The target was a restriction alleviation protein of the Lar family from Clostridium symbiosum, possibly a single domain of it.

Target sequence: MTQIIEVNNLKPCPFCGGEAELRTQENPFGHMTARITCKRCHCTSPILMEGHTVGFVGKPSRYVSLDECVKAAIERWNLRKGESA

Starting nanobody: QVQLQESGGGLVQAGDSLRLSCTTSGSTFSRNEMGWFRQAPGEEREFGASIDGHGTTRYADSVKGRFTISRDNAKNTVYLQMNSLKAEDTAVYYCAALAPYEYDPYLPDEYWGQGTQVTVSS

Predicted complex (target, then binder):
């Protein structure tokens, strides 16, 4: 089930300037995910998934929470050098 | 990129056993979460079983106790042992993988096989 999470620090959509929203959804494997979607033009961020990650060679896996995914999604959506909301 | 190939489907009688296999290529298999899903005609695809890179398994209630998922990392293969088969187990069975993107731990890729038909007659 897709849920919309109220957040107050999302920049406008970089393509159309429309309002964005954060959504969470369970994927088929039962992992919670987070993504940002523009309500006007429907562009979306990549989907970020909670769960155990796989590290690079020589790095251990770690658990990533849904809250961490939400924070990362917001940070990546807002990453606009030289631009303010 | 991950490619998945299922095998082992077929026609069996109720009460029989069947073993499905799914061979992967193109990624570090031992780190993938692997799963088996199924889709009966006119129904949505449903979760059957999964096994993560740590060996932790999870099962849908409808198959718990009858199906066993396992993996052989040396052969890049995941198995579904299906025992005490019932007519309602008739479906196309799909192998699936969540393959972590090595450069971004938040962005796993989903890969799906083409499916193998399992038909259980009474």
């Amino acid at each position: 089930m897709t849920q919309i999470i109220e957040v107050n620090n999302l920049k406008p959509c970089p393509f159309c300037g429309g309002e964005a929203e954060l959504r969470t959804q369970e994927n088929p494997f039962g992992h919670m995910t987070a993504r940002i979607t523009c309500k006007r033009c429907h562009c979306t961020s990549p989907i970020l998934m909670e769960g155990h990650t796989v590290g690079f060679v020589g790095k251990p896996s770690r658990y990533v929470s849904l809250d961490e995914c939400v924070k990362a999604a917001i940070e990546r959506w807002n990453l606009r050098k030289g631009e303010s909301a | 990129q991950v490619q998945l190939q299922e095998s082992g489907g077929g026609l069996v009688q109720a009460g029989d056993s069947l073993r499905l296999s799914c061979t992967t290529s193109g990624s570090t298999f031992s780190r993938n979460e692997m799963g088996w899903f199924r889709q009966a005609p006119g129904e949505e695809r449903e979760f059957g079983a999964s096994i993560d890179g740590h060996g932790t398994t999870r099962y849908a209630d409808s198959v718990k106790g009858r199906f066993t998922i396992s993996r052989d990392n040396a052969k890049n293969t995941v198995y579904l042992q299906m025992n005490s088969l019932k007519a309602e187990d008739t479906a196309v069975y799909y192998c699936a993988a969540l393959a972590p993107y090595e450069y971004d731990p938040y962005l796993p890729d989903e890969y799906w096989g083409q499916g193998t038909q399992v038909t259980v007659s009474s």

The site consisted mostly of target loops, around Pro28 to His31 and Leu48 to Val64, together with a helical surface bearing Glu68, Ala72 and Arg76. The nanobody met it chiefly through CDR3, with help from CDR1, CDR2 and the framework. Residues are numbered sequentially along each chain, without an antibody scheme.

All structures and binding outcomes here were computed rather than measured. Each variant was built on, and compared with, the best design so far, called the baseline.

## Variant 1

Ala96Arg, Ala97Leu, Pro105Asn and Tyr106His, all in CDR3, were together predicted to weaken binding, and the starting design remained the baseline. The variant could not be placed reliably. Binder Tyr106 had lain against target Leu48, Val64 and the helix, hydrogen bonding to Glu68 and, backbone to backbone, to Met49. A smaller ring there, or crowding where the alanines had adjoined target Phe29, might have been responsible.

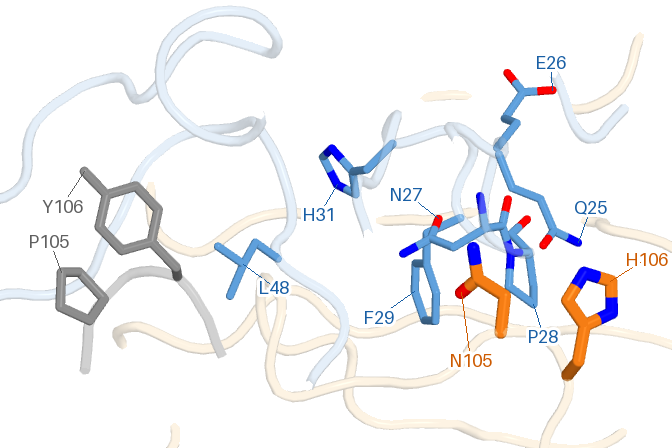
Tyr106His and Pro105Asn are overlaid on the earlier pose near target Gln25 to Phe29, His31 and Leu48, with old side chains gray, new ones orange and target residues blue. Dashes in these pictures mark polar contacts in a single prediction; only those that persist from model to model count as bonds in the text.

## Variant 2

With Arg31Trp in CDR1 and Ala96Asn, Tyr101Ala and Glu110Val in CDR3, predicted affinity rose, and this became the baseline. Binder Trp31 rested on target Pro60, whereas the arginine had met Val54. Val110 packed against target Phe29, replacing a glutamate that only grazed Asn27 and Pro28. Asn96 kept the Phe29 contact, and position 101 made no lasting contact in either form.

Elsewhere, binder Trp112 moved from target Pro28 to Phe29, binder Glu33 and Ser50 left that ring, and binder His54 gained a hydrogen bond to target Ser61. Better nonpolar packing may have helped, but no single substitution could be credited.

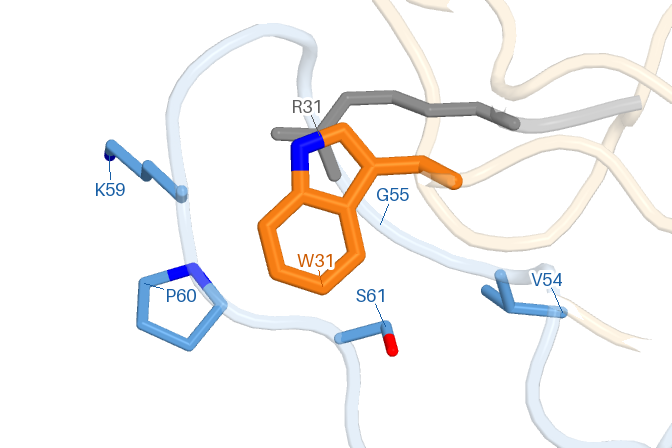
Arg31Trp is shown with target Val54, Gly55, Lys59, Pro60 and Ser61.

## Variant 3

The combination of Arg58Ser, Pro100Asp, Tyr103Phe and Asp104Gly was strongly disfavored by the calculation and had no dependable pose. In the baseline, CDR2's Arg58 hydrogen bonded to the backbone of target Phe29, and CDR3's Asp104 formed a salt bridge with target Arg76. Binder Pro100 and Tyr103 had little or no contact, making the polar partners the likelier losses.

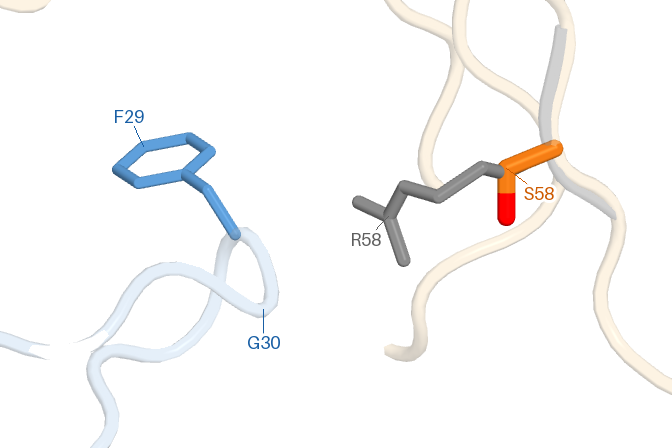
Arg58Ser is overlaid on the earlier pose beside target Phe29 and Gly30.

## Variant 4

Asp104Arg alone made predicted affinity fall sharply, leaving the binding mode uncertain. It put a positive side chain where the binder's aspartate had paired with target Arg76, presumably turning attraction into repulsion.

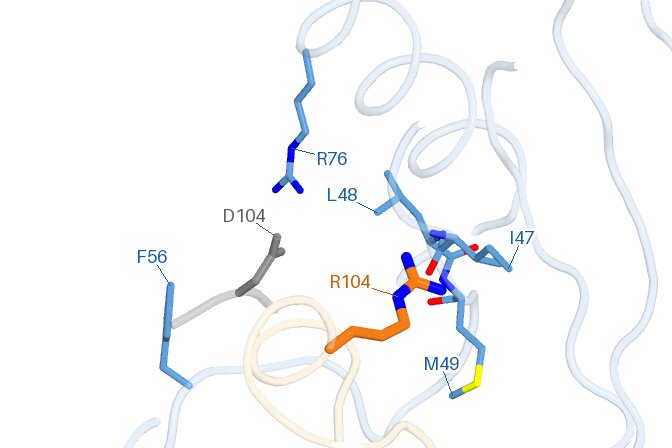
Asp104Arg is overlaid on the earlier pose among target Ile47, Leu48, Met49, Phe56 and Arg76.

## Variant 5

Pro105Lys was predicted to weaken binding greatly, and no trustworthy complex emerged. The binder's proline had only brushed target Val54, so lost contacts explained little. A positive charge may have been unwelcome in this part of CDR3.

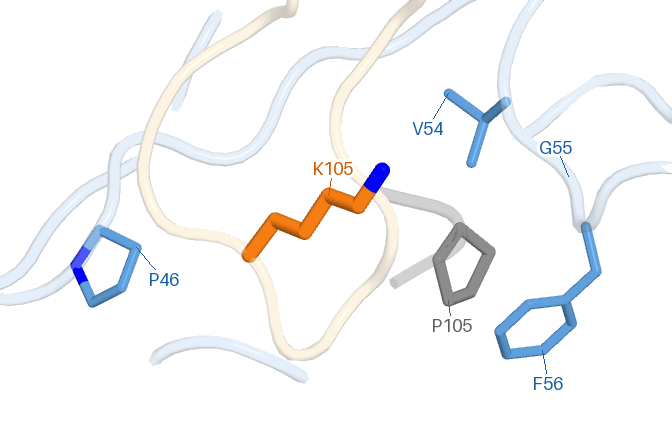
Pro105Lys is overlaid on the earlier pose near target Pro46, Val54, Gly55 and Phe56.

## Variant 6

The calculation strongly disfavored Val110Met and could not settle its pose. Binder Val110 had sat against target Phe29. Methionine is also nonpolar, but its longer, more flexible chain may have fitted poorly beside that ring.

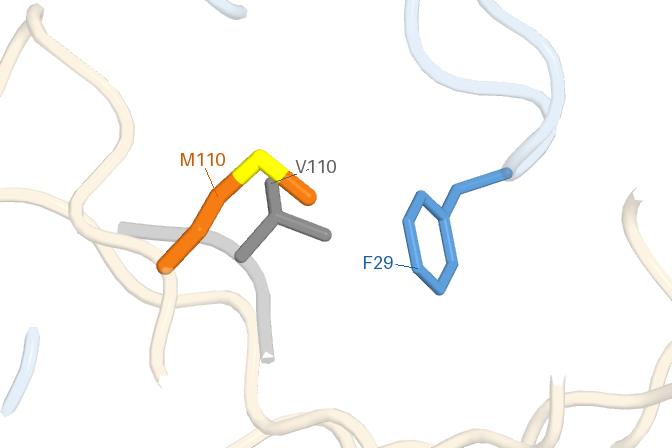
Val110Met is shown beside target Phe29.

## Variant 7

Arg58Asp, Pro100Leu, Asp104Asn and Tyr106His together lowered predicted affinity steeply, with no reliable placement. They removed the binder's hydrogen bond donor for the target Phe29 backbone, the charge facing target Arg76 and the hydroxyl that could reach target Glu68. Binder Pro100 had been peripheral. The individual costs could not be separated.

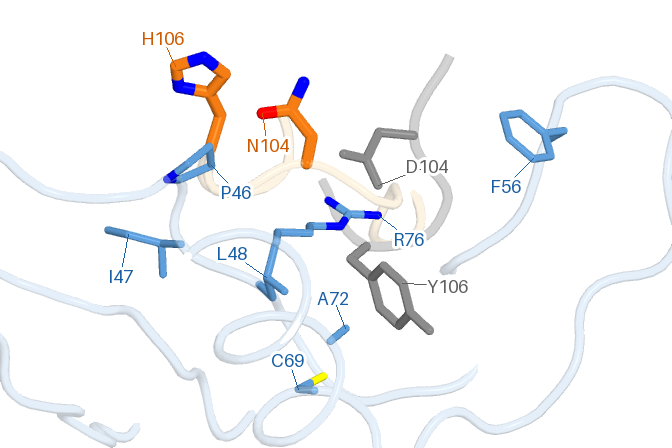
Tyr106His and Asp104Asn are overlaid on the earlier pose near target Leu48, Phe56, Cys69, Ala72 and Arg76.

## Variant 8

Leu98Val was predicted to weaken binding, and its pose was uncertain. Leu98 in CDR3 had spanned target Phe29 and Met49, and the shorter valine perhaps could not reach both hydrophobic side chains.

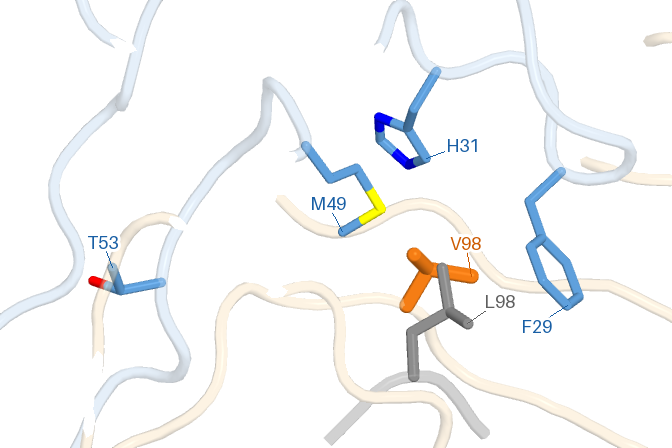
Leu98Val is shown with target Phe29, His31, Met49 and Thr53.

## Variant 9

Leu98Thr, Tyr103Phe, Tyr106His and Val110Pro were heavily disfavored as a set, and the calculation found no convincing arrangement. Binder Leu98 and Val110 had both packed on target Phe29, and Tyr106 on Leu48 and the helix, while Tyr103 had no persistent partner. Disturbing both patches at once plausibly explained the result.

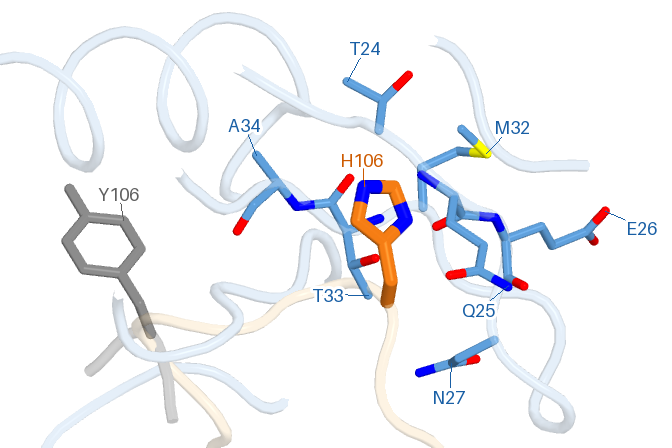
Tyr106His is overlaid on the earlier pose near target Thr24 to Asn27 and Met32 to Ala34.

## Variant 10

Predicted affinity fell with Asn96Glu, which lacked a well-defined pose. The binder's compact, neutral asparagine had touched target Phe29. Glutamate added length and a charge that would probably be costly to bury against an aromatic ring.

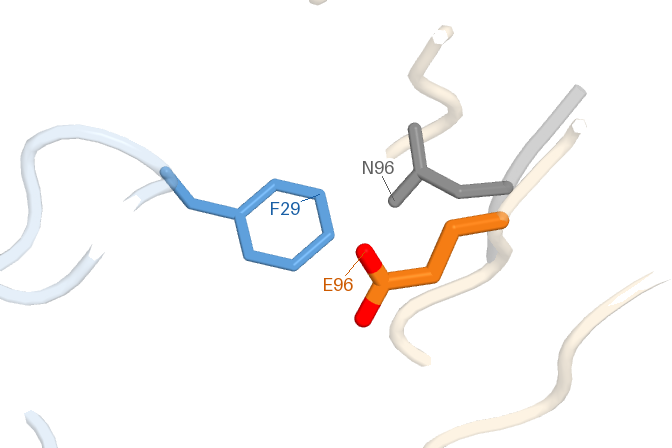
Asn96Glu is shown next to target Phe29.

## Variant 11

Asn96Arg brought a large drop in predicted affinity, again without a credible pose. With both charges disfavored at this binder position, the space beside target Phe29 appeared to suit a small, uncharged residue.

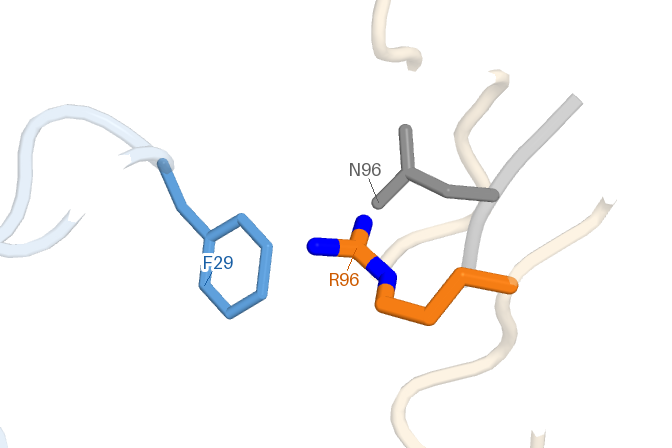
Asn96Arg is shown next to target Phe29.

## Variant 12

Asp104Glu was predicted to weaken binding severely, and the nanobody could not be positioned with confidence. Glutamate retained the charge that had paired with target Arg76 but added a methylene. The salt bridge, or the CDR3 conformation supporting it, seemed to depend on aspartate's shorter reach.

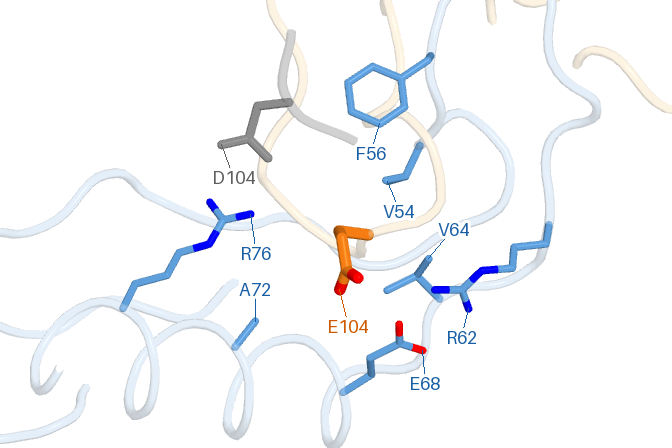
Asp104Glu is overlaid on the earlier pose near target Phe56, Arg62, Glu68, Ala72 and Arg76.

## Variant 13

Arg58Lys left predicted affinity essentially unchanged, so the baseline kept its arginine. The binder's hydrogen bond moved from the backbone of target Phe29 to that of Gly30. Either long, positive donor could apparently serve this edge of the site.

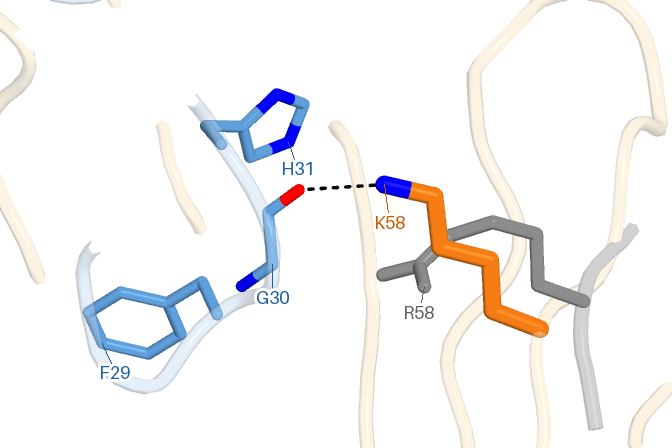
Arg58Lys is shown with target Phe29, Gly30 and His31.

## Variant 14

Pro108Tyr was favored by the calculation and entered the baseline. The new CDR3 tyrosine preserved proline's packing on target Met49 and added a hydrogen bond to target Asn27, although binder Leu107 lost contact with target Leu48. A ring bearing a polar tip probably suited this mixed surface.

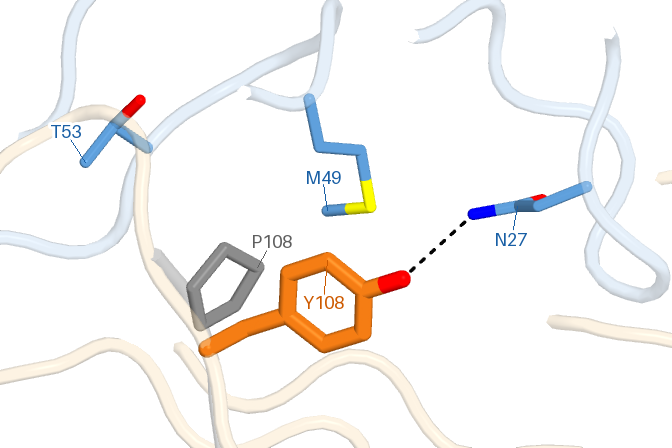
Pro108Tyr is shown with target Asn27, Met49 and Thr53.

## Variant 15

Pro105Asp was predicted to strengthen binding greatly and was carried forward. Like the proline in the preceding baseline, the binder's aspartate packed on target Thr53, but it also formed salt bridges with target Lys59 and Arg62. Charge complementarity was the likely cause, consistent with the poor prediction for lysine at this position.

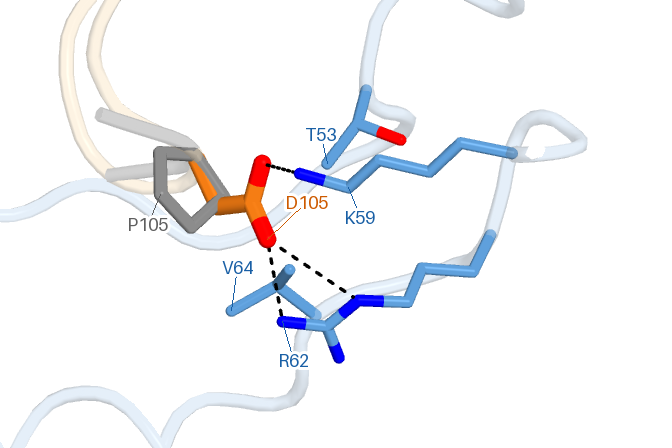
Pro105Asp is shown with target Thr53, Lys59, Arg62 and Val64.

## Variant 16

With Tyr106Gln, predicted affinity fell markedly. The binder's glutamine kept the backbone hydrogen bond to target Met49 and the packing on Leu48 and Val64. It lost tyrosine's contacts with target Glu68, Cys69, Ala72 and Arg76, including the Glu68 hydrogen bond. Other contacts shifted, and binder Leu107 returned to target Leu48, but these changes apparently could not replace a ring reaching the helix.

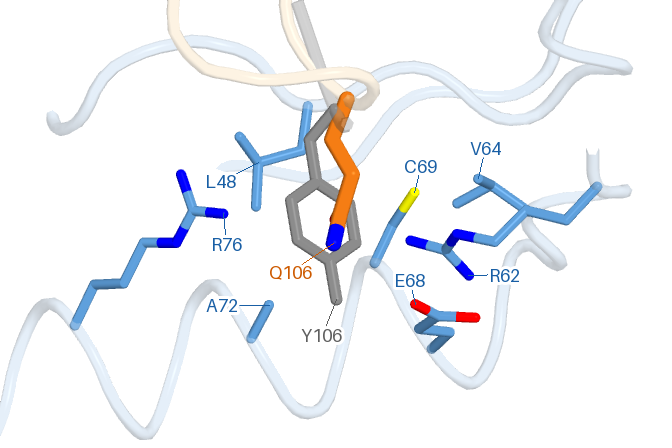
Tyr106Gln is shown with target Leu48, Val64, Glu68, Cys69, Ala72 and Arg76.

## Variant 17

Asn96Ser, Leu98Ile, Asp104Asn and Asp105Arg were jointly predicted to weaken binding greatly. Binder Ser96 and Ile98 kept their predecessors' partners, but Asn104 merely skimmed target Arg76. Binder Arg105 hydrogen bonded to target Thr53 and packed against it, Arg62 and Val64, yet gave up the salt bridges and brought like charge close to Arg62. The charge changes were the probable cause, though this variant did not isolate them.

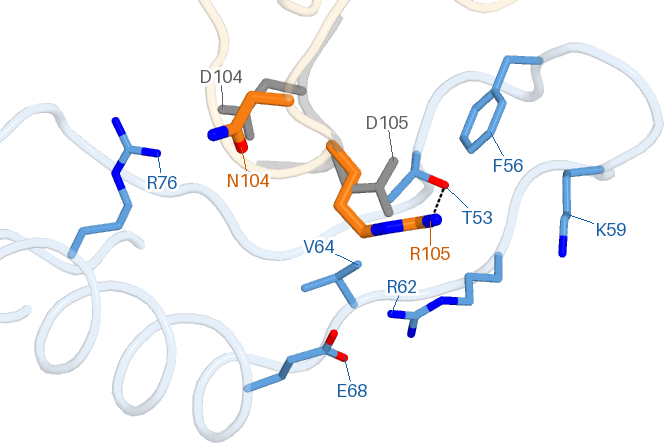
Asp105Arg and Asp104Asn are shown with target Thr53, Lys59, Arg62, Val64 and Arg76.

## Variant 18

Glu33Tyr in CDR1 was strongly disfavored by the calculation. The tyrosine still packed on target His31, reached Met49 and hydrogen bonded to the His52 backbone, but glutamate's hydrogen bond to His31 was gone. Binder Trp31 also left target Gly55 and Ser61, while new contacts formed elsewhere. The lost bond or the added bulk may have outweighed those gains.

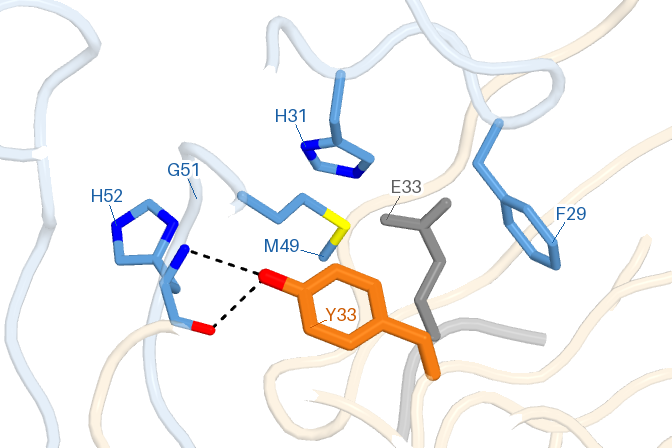
Glu33Tyr is shown with target Phe29, His31, Met49, Gly51 and His52.

## The resulting design

Variant 15 was the best overall, carrying Arg31Trp, Ala96Asn, Tyr101Ala, Pro105Asp, Pro108Tyr and Glu110Val. Its predicted affinity was far above that of the start, and its interface was modelled with confidence. In that model, binder Trp31 lay on target Val54, Gly55 and Ser61. Binder Tyr108 hydrogen bonded to the target His52 backbone instead of Asn27, leaving its polar partner less certain than its packing on Met49.

Final sequence: QVQLQESGGGLVQAGDSLRLSCTTSGSTFSWNEMGWFRQAPGEEREFGASIDGHGTTRYADSVKGRFTISRDNAKNTVYLQMNSLKAEDTAVYYCNALAPAEYDDYLYDVYWGQGTQVTVSS

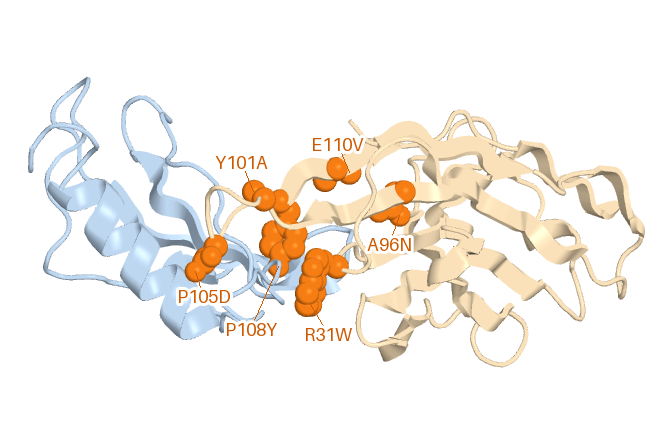
The final complex is shown with the target pale blue, the binder pale orange and the side chains that differ from the start as orange spheres.

## What the predictions favored

The predictions favored aspartates at binder positions 104 and 105, the first facing target Arg76 and the second Lys59 and Arg62. Beside them, they favored Tyr106 reaching from target Leu48 and Val64 to the helix and Glu68.

Around target Phe29 and Met49, the preferred binder residues were a small neutral one at 96, leucine at 98, tyrosine at 108 and valine at 110, supported by framework Phe37 and Trp112. Binder Glu33 suited target His31, and either arginine or lysine at 58 served the nearby target backbone. Trp31 and Ala101 arrived only as part of a group, so their own value remained unknown.

The predictions argued against positive charge at binder positions 104 and 105, long charged residues at 96, a bulky ring at 33 and loss of the ring at 106. Even the conservative Asp104Glu, Leu98Val and Val110Met were disfavored, suggesting that side-chain length and shape mattered alongside charge and hydrophobicity.